# Fitting a minibinder to a HigA family antidote protein

The target, a bacterial addiction module antidote protein of the HigA family, poses a problem of mixed chemistry. Its site sets aromatic and aliphatic side chains among polar groups, exposed backbone and several arginines. A binder has to cover the nonpolar surface while compensating the polar groups for the water it displaces.

Target sequence: MTAKRPSKSRVRMSHPGAILRDNFLKTHGLSVYRVAKEIGVPLPRLNDIILAKRGISAEMGVLLARYFGTSEDFFVNLQGDFDRRNAERALKVRLAAIRPVVCRRN

Starting binder, 80 residues: SEFIEKLRKAIEIAEKYIESGEPRKMSKEDYEFFEEVSELSKRRQNLYGISIKNVFSERGLKSFLAQLRIALEVMEEEEQ

Backbone model:
């Protein structure tokens, strides 16, 4: 059985902050406070990301990538994918109305 | 799918080394398998590339495990 309930279709669409909390902080046993202190950022800034109130900037993304040992663009790419998917969902009707220039004849 | 099964196997192996506390004793075979999974992940348009940095340390292996779990979740959604 491969069907999923509609409410679960957004698992991939989790905010990057939730992904950071659930997959990196939890696995490492790290608090938000400790991470913020060790990467040298204000605790409220990182906490806002964890609470899904703020996105991951390029600056924050490279700091987190260095700290956790991922590729330099790992966290920036999580944010970009989240933003793109949300934009596609919000623009679905508008996108359907756009006739791509590459599909025009004469 | 074959890649999903490789992700599951990689997760099991990583969890084993974390539990034993001996990632520095990782076999060449297990490391080469992690390297294969990392390279396959980088070739997929729907993934964020899995870094194999420092997998011989407990902290590095934990970050690798986190990346594997994210990739598995993505792949299971995309293929279902």
């Amino acid at each position: 059985m491969t069907a999923k309930r509609p409410s679960k279709s957004r698992v991939r669409m989790s905010h990057p902050g939730a992904i950071l909390r659930d997959n990196f902080l939890k696995t490492h046993g790290l608090s938000v406070y400790r991470v913020a202190k060790e990467i040298g950022v204000p605790l409220p800034r990182l906490n806002d990301i964890i609470l899904a109130k703020r996105g991951i900037s390029a600056e924050m993304g490279v700091l987190l990538a260095r700290y956790f040992g991922t590729s330099e663009d790992f966290f920036v790419n999580l944010q970009g994918d989240f933003d793109r998917r949300n934009a596609e969902r919000a623009l679905k009707v508008r996108l359907a109305a756009i006739r791509p220039v590459v599909c025009r004849r004469n | 799918s074959e890649f999903i099964e490789k992700l599951r196997k990689a997760i099991e192996i990583a969890e084993k080394y974390i539990e034993s506390g001996e990632p520095r004793k990782m076999s060449k075979e297990d490391y080469e398998f992690f390297e294969e999974v990392s390279e396959l992940s980088k070739r997929r348009q729907n993934l964020y590339g899995i870094s194999i940095k420092n997998v011989f340390s407990e902290r590095g292996l934990k970050s690798f495990l986190a990346q594997l779990r994210i990739a598995l979740e993505v792949m299971e959604e995309e293929e279902q």

The binder meets the target mainly through its third helix and the preceding loop. All structures and binding effects here are computed rather than measured. Each step makes one or more replacements in the working design, the best one so far.

## Step 1: I70→V

Binder I70, on helix 3, rests against target I19, N23, F24 and F74. Binding-wise, the I70→V variant is predicted to be improved, and it becomes the working design.

Valine keeps these neighbors except F24. Farther along the helix, binder E73 trades target V11 for hydrogen bonds to S14, and binder E77 gains one to the target's M13 backbone, although binder E78 loses its salt bridge to target R12. The smaller side chain may let the helix settle more comfortably.

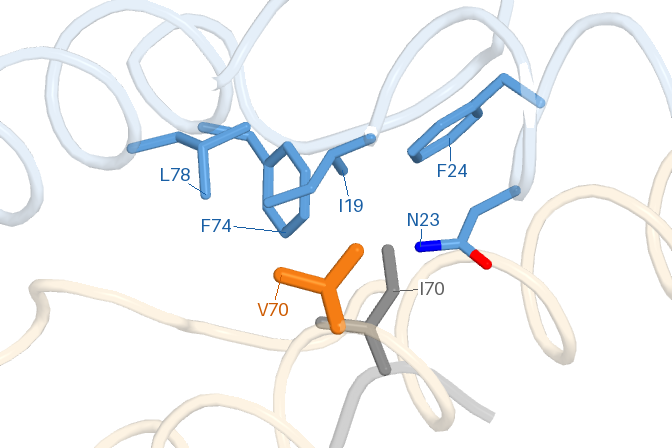
I70→V, with the old side chain in gray, the new one in orange, and target I19, N23, F24, F74 and L78 in blue. Each close-up shows one of several predicted models, with close polar atoms joined by dashes; a bond that most other predictions lack is treated as absent in the text.

## Step 2: S63→T/E73→M

On helix 3, binder S63 hydrogen-bonds to target H28 and the F68 backbone, while binder E73 bonds to target S14. Per the model, binding after S63→T/E73→M moves upward relative to the working design. Both replacements are carried forward.

Threonine preserves the serine's hydrogen bonds and adds packing against target F68. Methionine gives up polar bonding to lie along target M13, S14 and I19. Added nonpolar contact plausibly helps, but the credit cannot be divided between them.

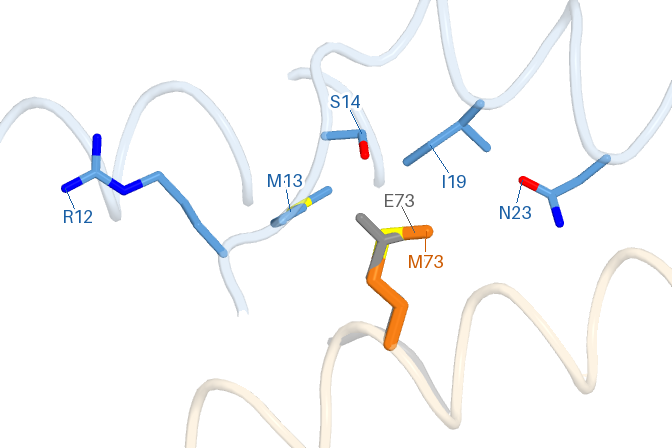
E73→M beside target R12, M13, S14, I19 and N23.

## Step 3: T63→S/E77→A

Binder T63 engages target H28 and F68. Binder E77, late in helix 3, touches target V11 and R12, hydrogen-bonds to the M13 backbone and forms salt bridges with R85 and R89. For the T63→S/E77→A variant, the predicted strength of binding shrinks, and the pair is dropped.

Serine retains the hydrogen bonds but loses the F68 packing, while alanine only grazes target V11 and R85. Losing the acid beside the arginines is a likely cost, though either replacement may contribute.

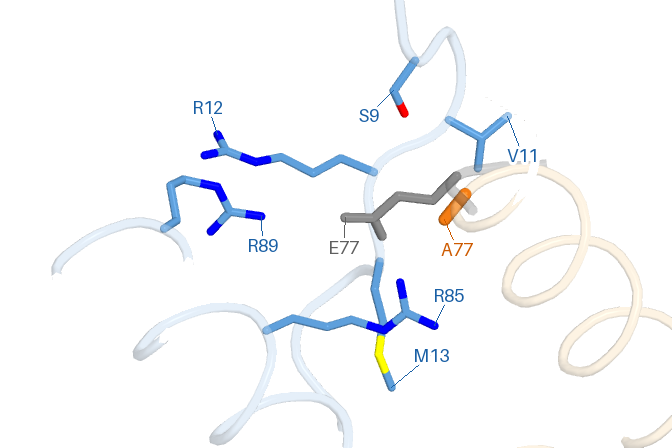
E77→A among target V11, R12, M13, R85 and R89.

## Step 4: K28→E/Y48→V

Binder K28, on helix 2, has no lasting contact with the target. Binder Y48, in the loop, lies against target F74, N77, L78 and D81, hydrogen-bonding to the last. The K28→E/Y48→V variant is expected to show binding on par with the working design, which stays as it is.

The new glutamate also stays clear of the target. Valine reaches only target F74 and N77, and binder V70 loses touch with F74. The tyrosine's longer reach seems dispensable, unless the replacements offset each other.

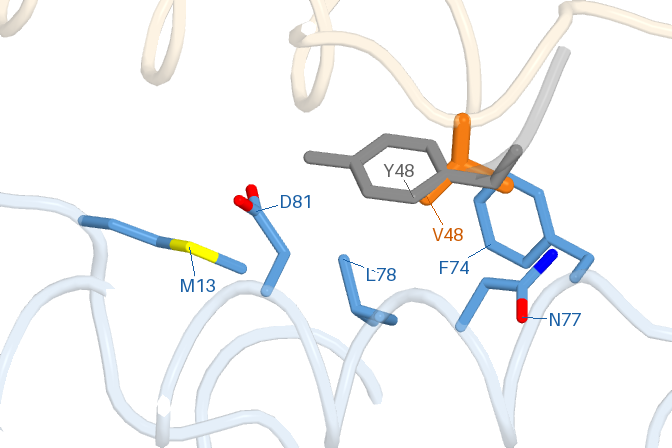
Y48→V near target M13, F74, N77, L78 and D81.

## Step 5: Y48→V

The loop tyrosine, which spans target F74, N77, L78 and D81, is now replaced alone. Binding-wise, the Y48→V variant is essentially unchanged in the prediction and is not kept.

Valine again holds target F74 and N77. Binder V70 shifts from target F74 to I19, and binder R69 gains a hydrogen bond to target T27. The bond to D81 may be worth little because water can satisfy that carboxylate instead.

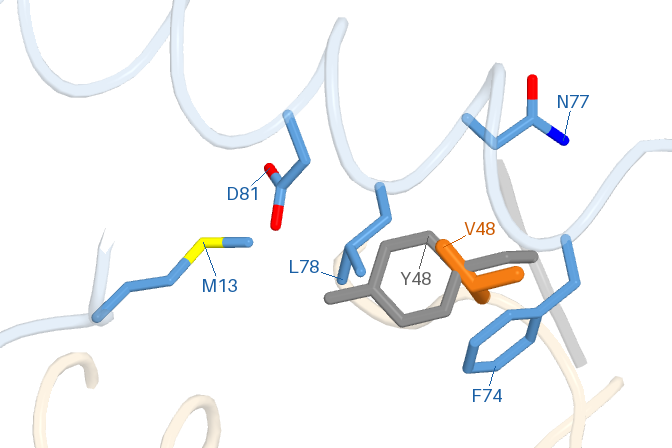
The lone Y48→V replacement with target F74, N77, L78 and D81.

## Step 6: R59→L/V70→L

Binder R59, on helix 3, leans on target H28 and hydrogen-bonds to its side chain and backbone, close to the like charge of target R34. Binder V70 touches target N23 and F74. Per the model, binding after R59→L/V70→L moves downward, so the working design stands.

L59 touches H28 without hydrogen bonding, and L70 contacts target I19 in place of valine's partners. Binder M73 also loses target M13 and I19. Lost polar bonds or a poorer fit of the larger leucine at position 70 could each be responsible.

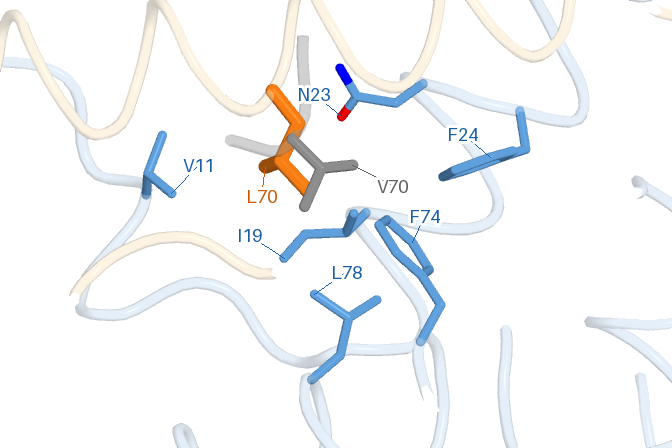
V70→L amid target I19, N23, F24, F74 and L78.

## Step 7: Y48→L

Leucine replaces the binder tyrosine that covers target F74, N77 and L78 and bonds to D81. For the Y48→L variant, the computed strength of binding persists, and tyrosine stays.

Leucine keeps the same neighbors apart from D81. This suggests that neither the aromatic ring nor its hydroxyl is needed on this patch.

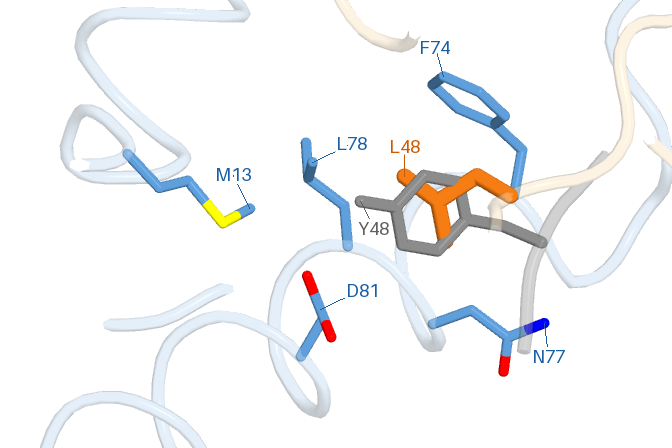
Y48→L facing target F74, N77, L78 and D81.

## Step 8: R59→M/T63→I

Binder R59 and T63 each hydrogen-bond to target H28, and T63 also bonds to the target's F68 backbone. The R59→M/T63→I variant is expected to show far weaker binding than the working design and is discarded.

Methionine still touches H28, and isoleucine touches H28 and F68, but those hydrogen bonds disappear. Binder K62 also loses target T27. Covering polar groups without giving them partners is probably costly, although this pair cannot show which position matters more.

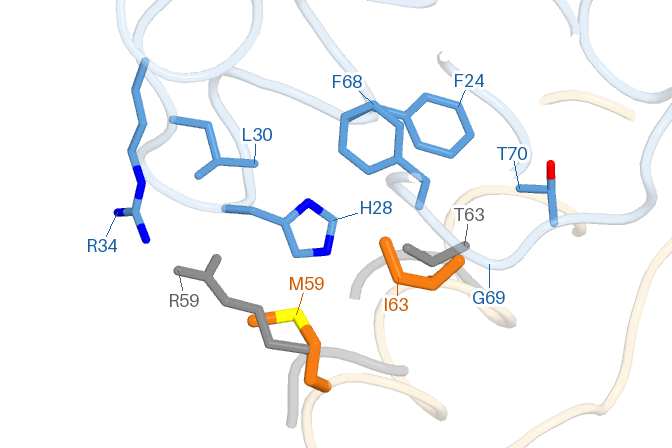
R59→M/T63→I around target F24, H28, R34, F68 and G69.

## Step 9: M26→L

Binder M26 sits in a loop and makes no sustained contact with the target. Binding-wise, the M26→L variant is modelled as about unchanged and is not adopted.

Leucine is equally uninvolved, which fits the outcome. A hydrogen bond from binder R69 to target T27 appears without evident benefit.

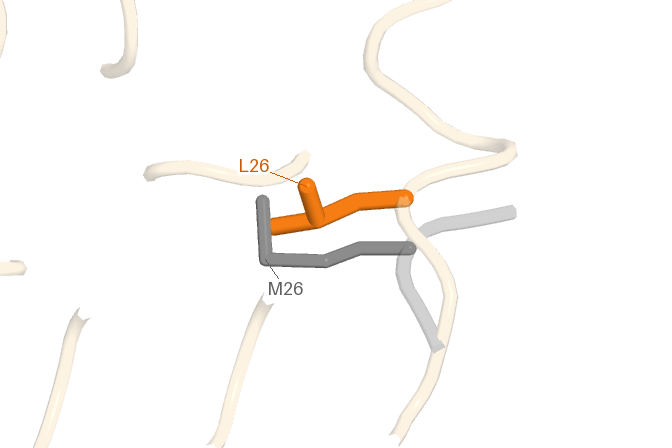
M26→L, with no target residue near enough to be drawn.

## Step 10: T63→S/V74→G

Binder T63 bonds to target H28 and F68, while binder V74, on the same helix, only brushes target M13, D81 and R85. Per the model, binding after T63→S/V74→G moves downward relative to the working design. Neither replacement is kept.

Serine again preserves the hydrogen bonds without the F68 packing, and glycine makes no lasting contact. The missing threonine methyl may matter, and glycine may also loosen the helix, consistent with binder M73 and E77 slipping from target M13 and R12, respectively.

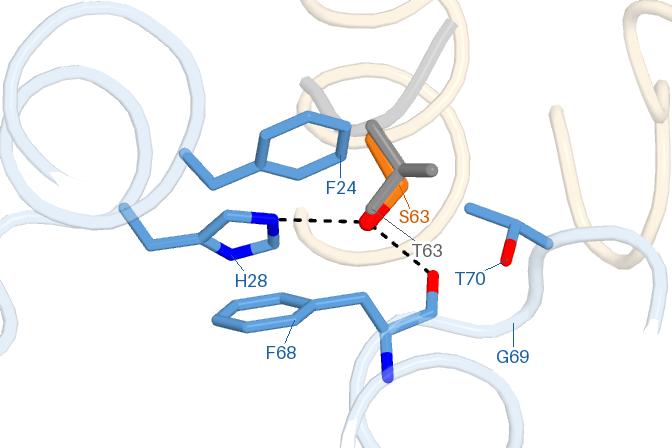
T63→S next to target F24, H28, F68, G69 and T70.

## Step 11: Y48→F/T63→Y

The hydroxyl of binder Y48 bonds to target D81, and that of binder T63 to target H28 and the F68 backbone. For the Y48→F/T63→Y variant, the predicted strength of binding shrinks sharply, and the pair is set aside.

Phenylalanine keeps target F74, N77 and L78. Y63 presses against target F24, H28 and F68 without hydrogen bonds, and binder R59 loses H28 entirely. Given the tolerance at position 48, the likelier cause is Y63, whose ring carries its hydroxyl far beyond threonine's.

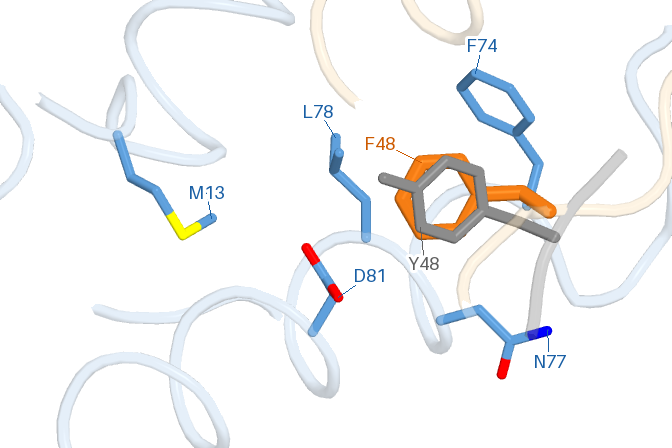
Y48→F alongside target F74, N77, L78 and D81.

## Step 12: R59→M/E77→R

Binder R59 bonds to target H28, and binder E77 links the target's M13 backbone with R85 and R89. The R59→M/E77→R variant is expected to show weaker binding than the working design and is not retained.

Methionine keeps only packing against H28. R77 finds a salt bridge with target D81 but lies against the positive R85 and loses glutamate's polar links. Charge reversal and the lost H28 bonds are both plausible penalties.

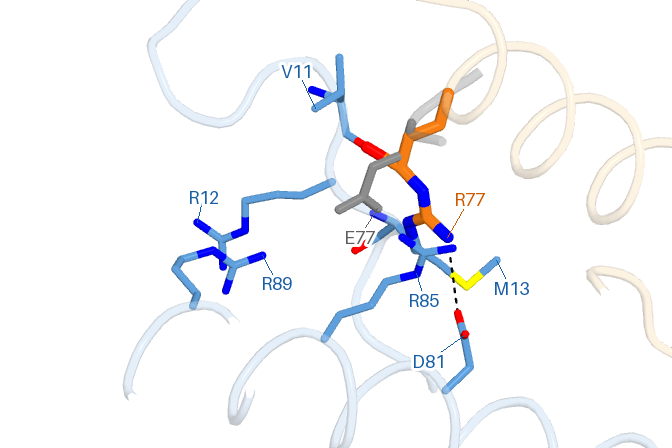
E77→R with target R12, M13, D81, R85 and R89.

## Step 13: Y48→W/V74→R

Binder Y48 covers target F74, N77, L78 and D81, while binder V74 skims target M13, D81 and R85. Binding-wise, the Y48→W/V74→R variant is predicted to be about unchanged, leaving the working design in place.

Tryptophan covers the same patch without the hydrogen bond. R74 pairs with target D81 but approaches target R84 and R85, so attraction and repulsion may roughly cancel.

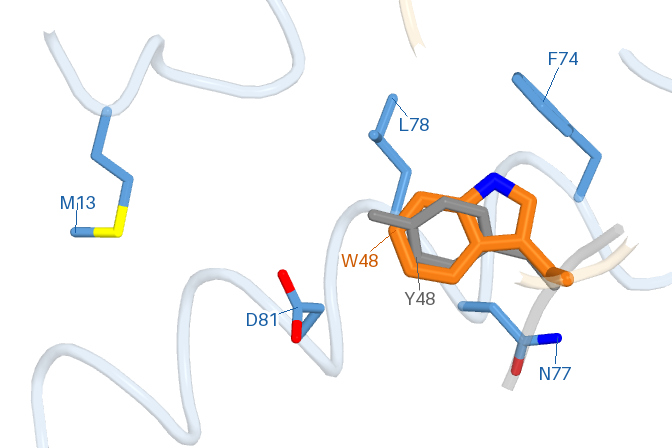
Y48→W against target F74, N77, L78 and D81.

## Step 14: E76→V

Binder E76, near the end of helix 3, touches target V11. Per the model, binding after E76→V moves neither up nor down appreciably, and glutamate remains.

Valine makes the same contact. This peripheral position appears to gain little from a more hydrophobic side chain.

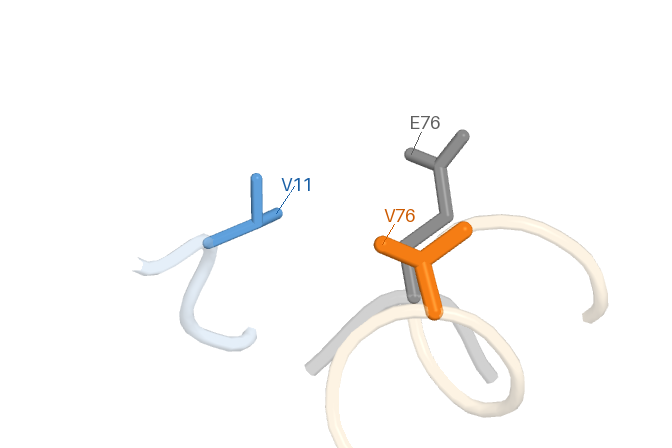
E76→V beside target V11.

## Step 15: T63→I

Binder T63, hydrogen-bonded to target H28 and the F68 backbone, is the only residue replaced. For the T63→I variant, the computed strength of binding shrinks greatly, so threonine stays.

Isoleucine touches the same residues but cannot bond to them through its side chain, and binder R59 loses its hold on H28. Since isoleucine shares threonine's β-branching, the missing hydroxyl or the extra bulk is implicated. This replacement alone could account for step 8.

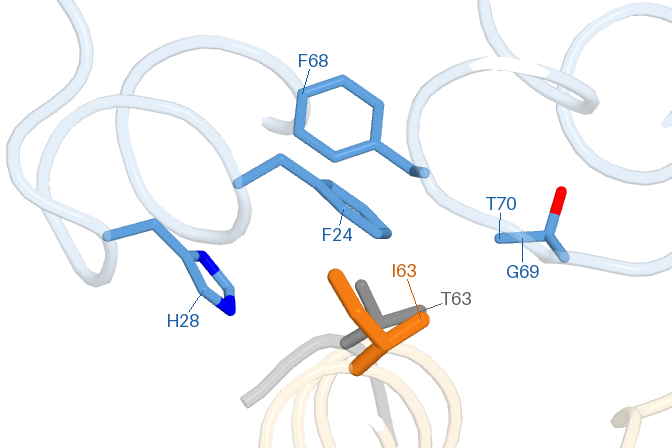
T63→I among target F24, H28, F68, G69 and T70.

## Step 16: T63→A

Alanine replaces the binder threonine that bridges target H28 and F68. The T63→A variant is expected to show far weaker binding than the working design and is dropped.

Alanine contacts only target G69, and binder R59 again leaves target H28. Excess bulk cannot explain this loss. Taken with isoleucine and tyrosine, it points to a closely held hydroxyl that anchors this region and may help position R59.

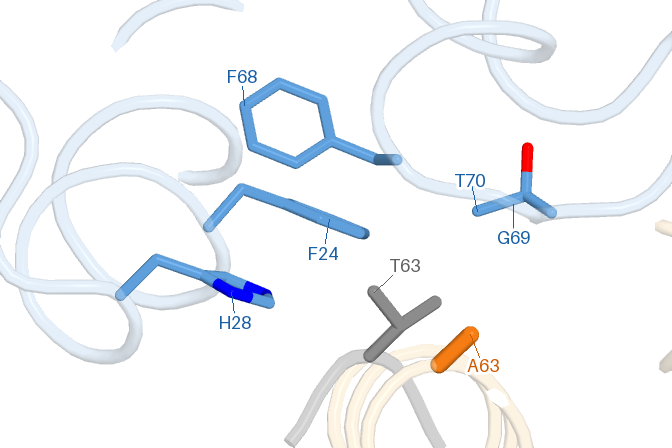
T63→A near target F24, H28, F68, G69 and T70.

## Step 17: R69→K/V70→E

On helix 3, binder R69 lightly contacts target N23 and T27, and binder V70 sits against target N23 and F74. Binding-wise, the R69→K/V70→E variant is predicted to be severely impaired and is not kept.

Lysine still grazes N23, while glutamate lands against target I19 and L78. Binder M73 and E77 lose their links to target M13. Burying a carboxylate among nonpolar side chains is the likelier cause, though it is not tested alone.

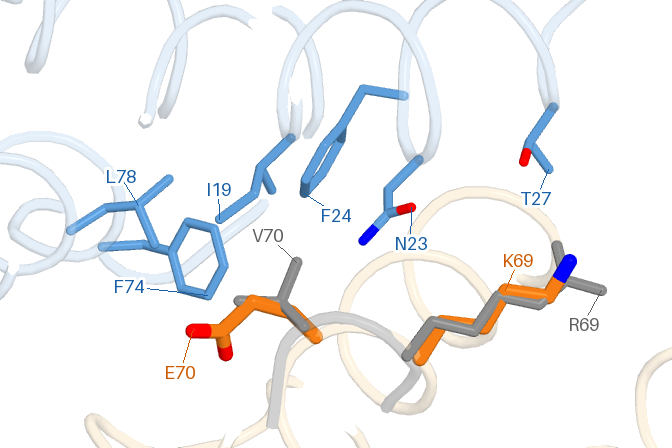
R69→K/V70→E with target I19, N23, T27, F74 and L78.

## The resulting design and the target's preferences

The best design is that of step 2, carrying I70→V/S63→T/E73→M. Its predicted binding is far better than the start's, and its interface is modelled with confidence.

Final sequence: SEFIEKLRKAIEIAEKYIESGEPRKMSKEDYEFFEEVSELSKRRQNLYGISIKNVFSERGLKTFLAQLRVALMVMEEEEQ

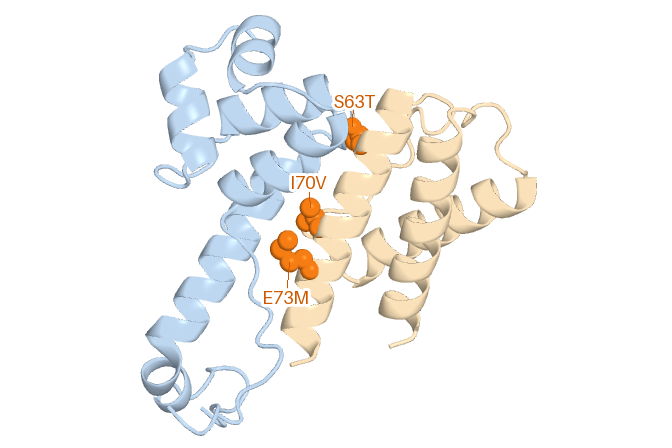
The whole final complex, with the target pale blue, the binder pale orange and the side chains that differ from the start as orange spheres.

The predictions favor an interface carried by helix 3. The clearest preference is a short hydroxyl-bearing side chain at binder position 63, bonded to target H28 and the F68 backbone. Threonine seems preferable to serine, although that comparison always involves another replacement. Position 70 favors compact, nonpolar valine.

Paired replacements suggest, less firmly, methionine at 73 along target M13 and I19, glutamate at 77 beside target R85 and R89, and arginine at 59 bonding to target H28. Binder position 48 accepts varied hydrophobic side chains, and the replacements tried at 26, 28 and 76 make little predicted difference.

Above all, the predictions argue against nonpolar or bulky residues at 63. With less certainty, they also disfavor an acid or leucine at 70, glycine at 74, and removing or reversing the charge at 77.